Target, the proteolytic domain of Lon protease from Clostridium acetobutylicum: EDKIGVVTGMAWTAYGGDTLPVEAVIMPGNGKLQLTGQLGDVMKESAQAGYSYVRANSVKYGIDKEFYKNKDIHVHVPEGAVPKDGPSAGVTMITAMVSALSDKKVKHNVAMTGEITLTGRVLAIGGLKEKTLAAYRAGVDTIIIPKQNEKDINKVPKAIRGKIKFILAEEVDTVLENALIG

Starting minibinder: GEGERRRFARWLQRESIEVLGEIDALLDSDDDDAETRARLRRAYRRHDRLMAILYEEFPDDLTLRL

Co-folded model of the target and the binder:
């Protein structure tokens, strides 16, 4: 079901891929970003970069340019007991924050992966094969991936490659346009 | 004991990787007959069971890479 502030992310381990929700909620505050879910240092830094990007580009996304003066954001990634790390949820966290701040729902059938830069570029990731299989098994039919990973699509088993729509993104704007409703 | 617990974790890890290899092979074949689908379903169920134990009993042996 399409929800505000909940985005399907993709992860992988040596033992297989998985999908996991990235949740963002807004509360009264003064511009703090709180992060929970056993996130490692790289992922925490990625979240901070995403927050800065959203803050710098708020008006473009229909968000009050001064939201930080009276709102905090909490990003949580279940399952809370399992350690999580890496830069490739950058687009996922940005999408969750923009969804929550702009009151736009996220398409439930879309998963995503991508590292972000402060200027809104989307960088290549690892584990596309494992991530795609996990998304497919979770009932996702569309995944947004970095343009630079187009070459890795042929590593995805043929049986599932044709059942997943791959949206190639070079910029955060492409991710948001394809993931948000409204 | 601790030694038995670590051997169990390593066994789960190896079995998970082996089942993934089986899943990959089944998905890479062009066969889509009933036998292939049944084998795939069994492999998925086995992998799910192995991962459930890893998540529950050995979460520190997992780091989800995003």

All structures and binding effects described here are computed predictions, not measurements.

## Candidate 1: Y55W and L64Y

Mutating the binder at Y55W, in helix 2, and L64Y, in its C-terminal tail, is expected to hurt relative to the reference, the best design so far. W55 trades a hydrogen bond to target D18 for contact with target V82. Y64 keeps leucine's contacts with target A11, T13, V82 and K84, reaches target L20 and hydrogen-bonds to D18 itself. Either larger ring may fit poorly, but the pair cannot tell us which. The starting design remains the reference.

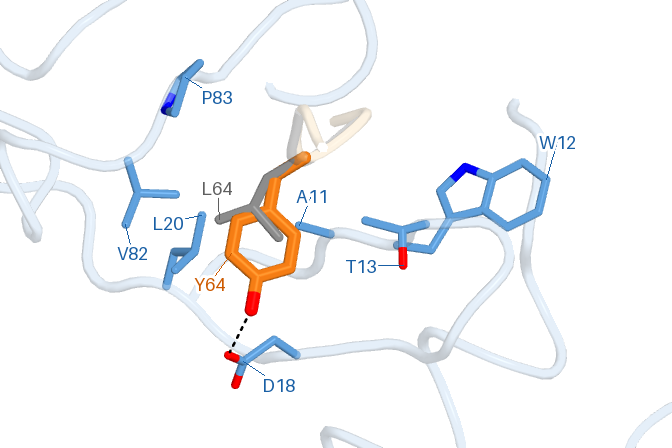
L64Y near target A11, T13, D18 and V82, with the old side chain gray, the new one orange and target residues blue. In every panel, a dashed line is a polar contact in that particular model; the text goes by what most predictions agree on, which may be fewer bonds.

## Candidate 2: M51F

M51F, in helix 2, is expected to make little difference. Methionine rests against target Y15, and phenylalanine extends that contact to target G16 and D18. Meanwhile, binder L62 loses Y15 and binder L27 loses target L133, so gains and losses may cancel. M51 stays.

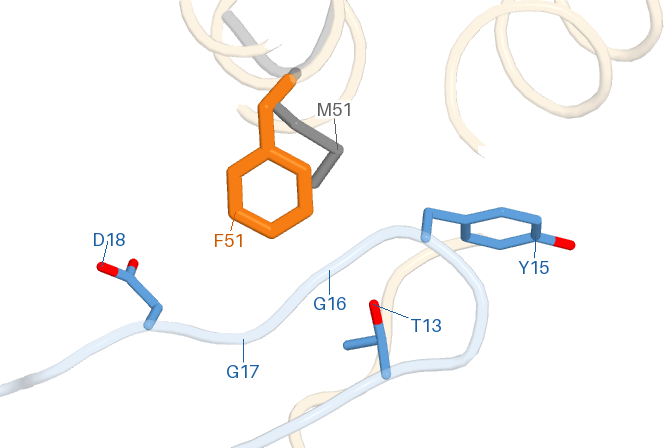
M51F beside target Y15, G16 and D18.

## Candidate 3: L64F

With L64F alone, the binder is expected to be weaker. The tail keeps its backbone hydrogen bonds to target P83 and D85, and the ring adds target W12, D18 and L20 while losing K84. Touching more residues does not guarantee a better fit, and this site may suit leucine's branched shape better than a flat ring. The mutation is dropped.

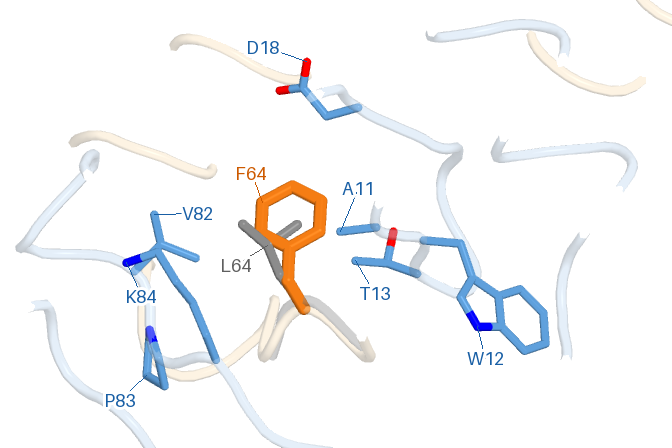
L64F among target A11, W12, T13, D18, V82 and K84.

## Candidate 4: S16A and R65K

Together, S16A in helix 1 and R65K in the tail are expected to help. Serine only grazes target Y15, whereas alanine settles against it, offering a nonpolar methyl group and a stronger preference for helices. K65 retains arginine's positive charge and its backbone hydrogen bond to target W12. The visible change is at position 16, but neither mutation is tested alone. Both enter the new reference.

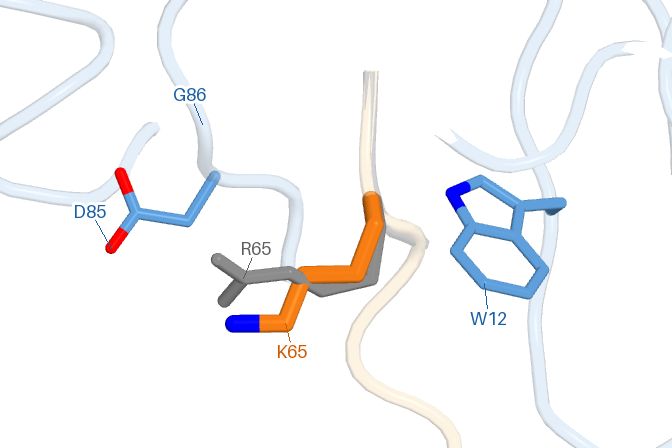
R65K near target W12, D85 and G86.

## Candidate 5: L66A

Shortening the binder's last residue with L66A is expected to leave binding about the same. Leucine nestles among target A11, L20, M43, K84 and A89. Alanine gives up those contacts but keeps backbone hydrogen bonds to target D85 and S88 and adds one to G86. The backbone may therefore matter more here than the side chain. The reference keeps L66.

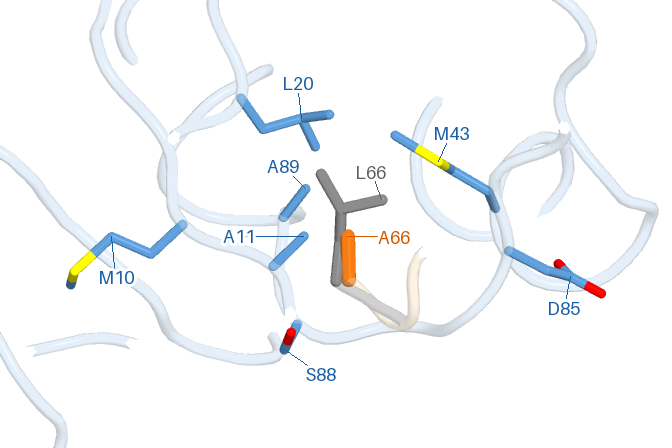
L66A near target A11, L20, M43, D85, S88 and A89.

## Candidate 6: L27I and L64I

The candidate carrying L27I in helix 1 and L64I in the tail is expected to be a much weaker binder. I27 still meets target L133 and P157 but loses I160, while I64 exchanges target A11 for L20. Isoleucine branches closer to the backbone than leucine, which could spoil either fit and is less favorable in a helix. Both mutations are discarded.

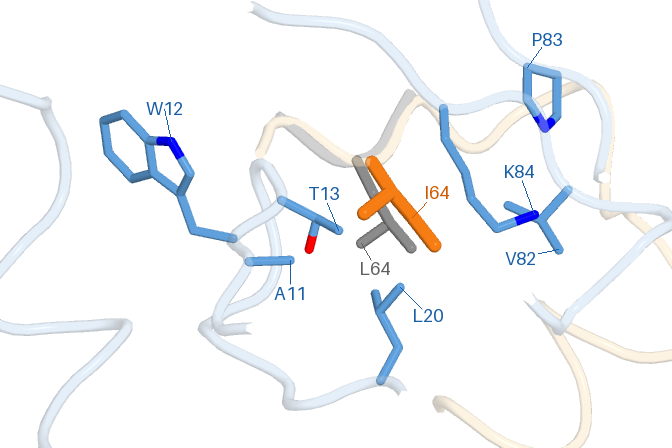
L64I among target A11, T13, L20, V82 and K84.

## Candidate 7: D61E and L64I

Pairing L64I with another tail mutation, D61E, is also expected to hurt. D61 only brushes target Y15, and E61 finds no lasting partner. I64 gains target L20 but loses both A11 and T13. Since position 61 contributes so little contact, isoleucine is the likelier cause, though it is not isolated. Neither mutation is kept.

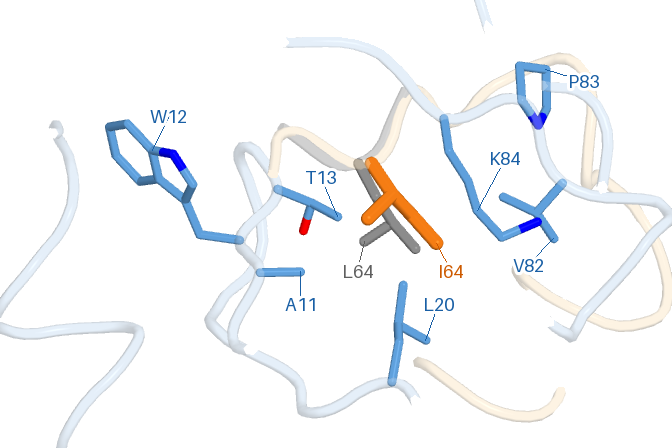
L64I with target A11, T13, L20, V82 and K84.

## Candidate 8: P59A and D60Y

P59A and D60Y, in the loop after helix 2, are expected to weaken binding. Proline lies against target V82, whereas alanine only skims A81 and P83. Y60 makes no stable contact in place of aspartate's faint one with target P83. Losing proline's rigidity may loosen the tail, although the tyrosine could also be responsible. The reference is unchanged.

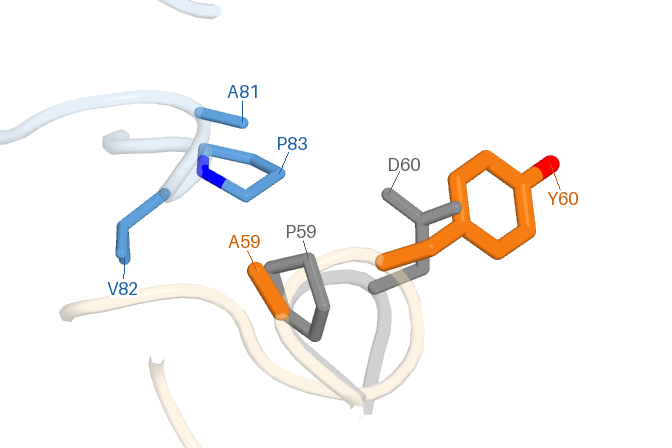
P59A and D60Y near target A81, V82 and P83.

## Candidate 9: K65M

In the tail, K65M is expected to hurt. Methionine preserves the backbone hydrogen bond to target W12 and adds contact with target D85, but binder P59 loses target V82 and binder L64 loses target T13. A positive side chain may be preferable near the acidic D85, even though neither lysine nor arginine shows a salt bridge to it. K65 is retained.

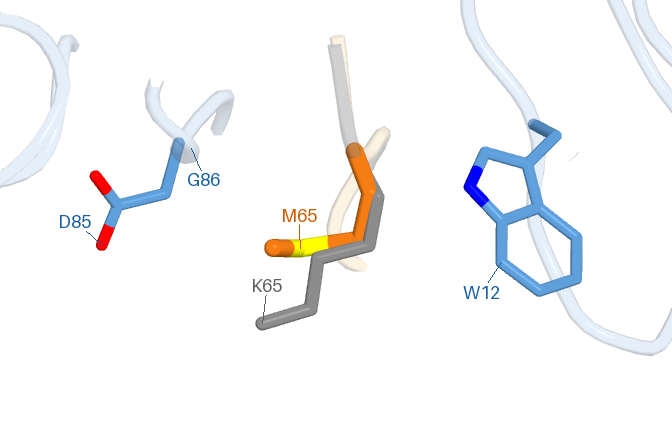
K65M near target W12, D85 and G86.

## Candidate 10: L64E

L64E is expected to make a far weaker binder. The backbone hydrogen bonds survive, as do contacts with target A11, T13 and V82, but the one with K84 goes. Glutamate brings a negative charge into largely nonpolar surroundings, close to target D18. Repulsion and the cost of shedding water probably explain the large penalty, and leucine stays.

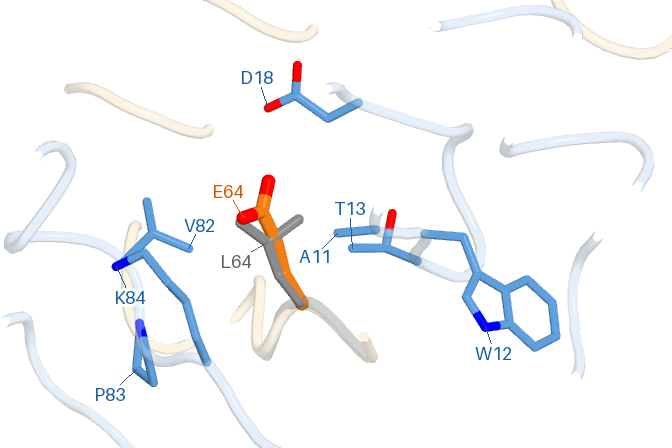
L64E near target A11, T13, D18 and V82.

## Candidate 11: D24P

Placing proline in helix 1 with D24P is expected to hurt. Aspartate's salt bridge to target K129 gives way to contact with target P157. Binder D28 gains target P157 and K158, while binder L27 loses target L133. Proline cannot donate a backbone hydrogen bond, so it may distort the helix while covering little of the target in return. It is not adopted.

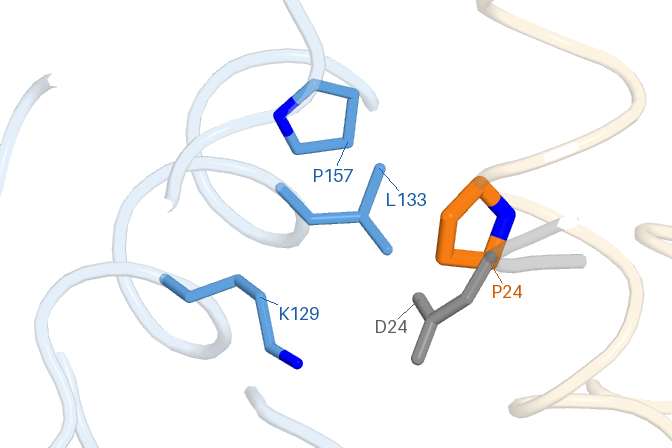
D24P near target K129, L133 and P157.

## Candidate 12: I17T and L64F

Combining I17T in helix 1 with L64F is expected to hurt greatly. Isoleucine sits against target Y15, but the smaller, more polar threonine hardly reaches A14 or Y15. F64 again gains target W12 and D18 and loses K84. L64F was already unfavorable on the earlier reference, and the larger drop here suggests an added cost from uncovering Y15. Both mutations are set aside.

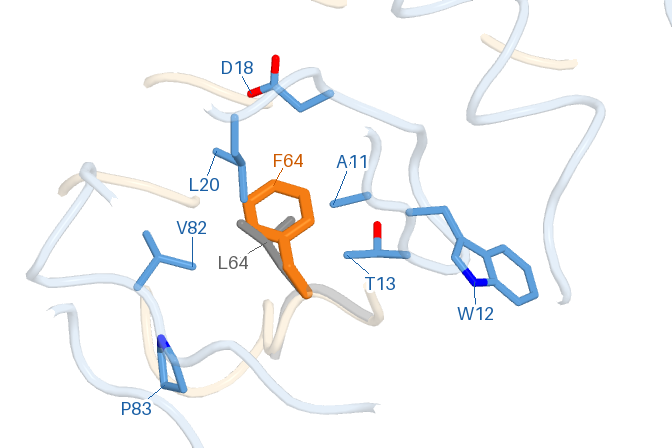
L64F among target A11, W12, T13, D18 and V82.

## Candidate 13: A16M and P59D

A much weaker binder is expected from A16M in helix 1 plus P59D in the loop. M16 still touches target Y15, and binder L54 joins it, but binder I17 and M51 lose that ring. D59 gives up proline's contact with target V82, and binder Y55 loses its hydrogen bond to target D18. Crowding around Y15, a looser loop or both may be responsible. A16 and P59 remain.

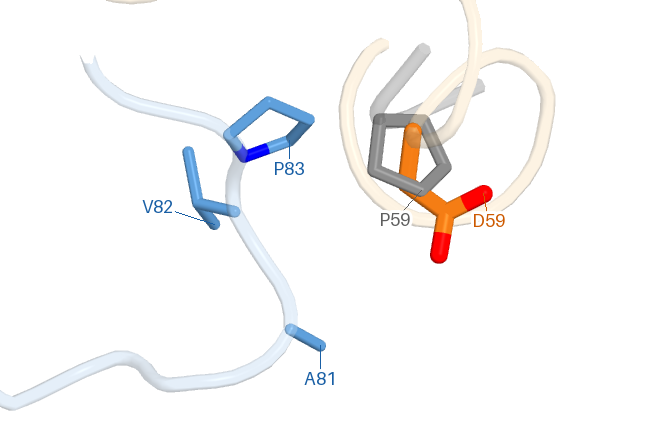
P59D near target A81, V82 and P83.

## Candidate 14: Y55K

Y55K, in helix 2, is expected neither to help nor to hurt appreciably. Lysine replaces tyrosine's hydrogen bond to target D18 with a salt bridge and also touches target V82. Binder P59 loses V82 and binder L64 loses target T13, perhaps offsetting any gain. Either side chain seems an adequate partner for D18, and Y55 stays.

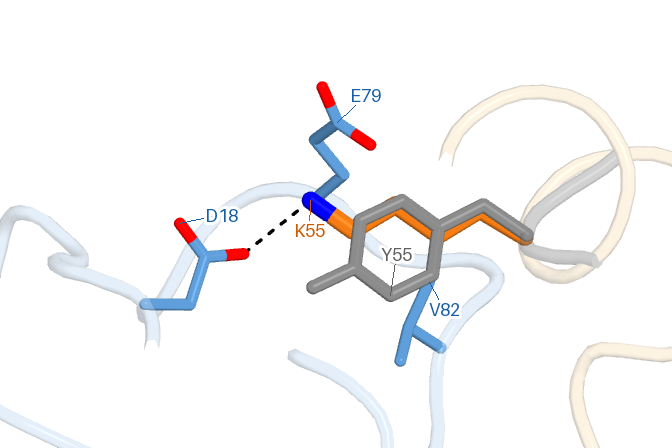
Y55K near target D18, E79 and V82.

## Candidate 15: D24F

With D24F in helix 1, the candidate is expected to be a much stronger binder. The salt bridge to target K129 disappears, and the ring lies against target K129, E130, L133 and P157. Nearby, binder L27 gains contact and a backbone hydrogen bond with target A159, and binder D28 reaches P157.

Lysine and glutamate have nonpolar stems, so this patch can accommodate a hydrophobic group despite its charges. Covering it is probably worth more than the salt bridge, which proline also gave up without gaining comparable coverage. This candidate becomes the reference.

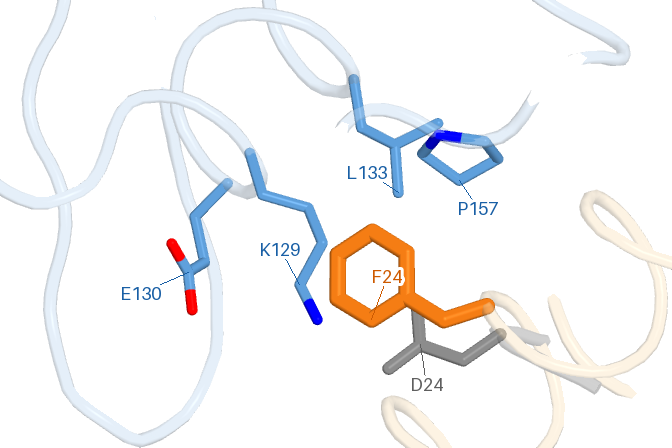
D24F against target K129, E130, L133 and P157.

## Candidate 16: L66A

Repeated on the reference that now carries F24, L66A is again expected to have little effect. Alanine touches target M43 but loses A11, L20, K84 and A89. Its backbone still hydrogen-bonds to target D85 and S88 and adds G86, supporting the idea that this residue anchors mainly through its backbone. L66 is kept.

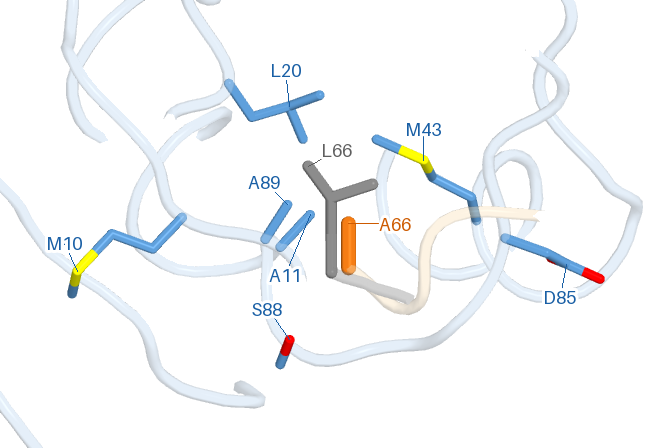
L66A with target A11, L20, M43, D85, S88 and A89.

## What this target wants

The best design is candidate 15, which carries S16A, D24F and R65K and is expected to be a much stronger binder than the starting design.

Final sequence: GEGERRRFARWLQREAIEVLGEIFALLDSDDDDAETRARLRRAYRRHDRLMAILYEEFPDDLTLKL

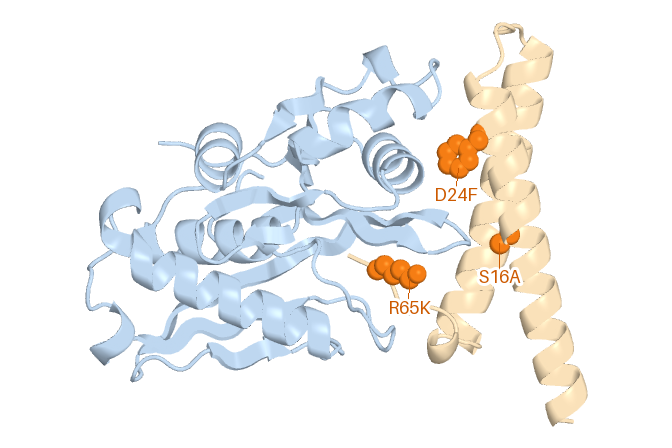
The final complex, with the target pale blue, the binder pale orange and the side chains changed by S16A, D24F and R65K as orange spheres.

The predictions favor a large hydrophobic side chain at binder position 24, with phenylalanine covering target K129, E130, L133 and P157, and leucine beside it at 27. Around target Y15, they favor nonpolar contacts from binder A16, I17 and M51, although the evidence for 16 and 17 comes from paired mutations and phenylalanine does about as well at 51. Position 55 accepts tyrosine or lysine as a partner for target D18. Binder H47 hydrogen-bonds to the target Y15 backbone and binder D48 forms a salt bridge with target R137, but neither is tested.

In the tail, the predictions favor preserving the backbone hydrogen bonds from positions 64 to 66 to target W12, P83, D85 and S88. Leucine is preferred at 64, where every candidate with a replacement is expected to be weaker. A positive residue appears to suit 65, and 66 tolerates leucine or alanine.

The predictions argue against a negative charge or an aromatic ring at 64, proline at 24 and methionine at 65. More tentatively, because these mutations come only in pairs, they disfavor isoleucine at 27 or 64, a bulky residue at 16, a polar one at 17 and the loss of P59.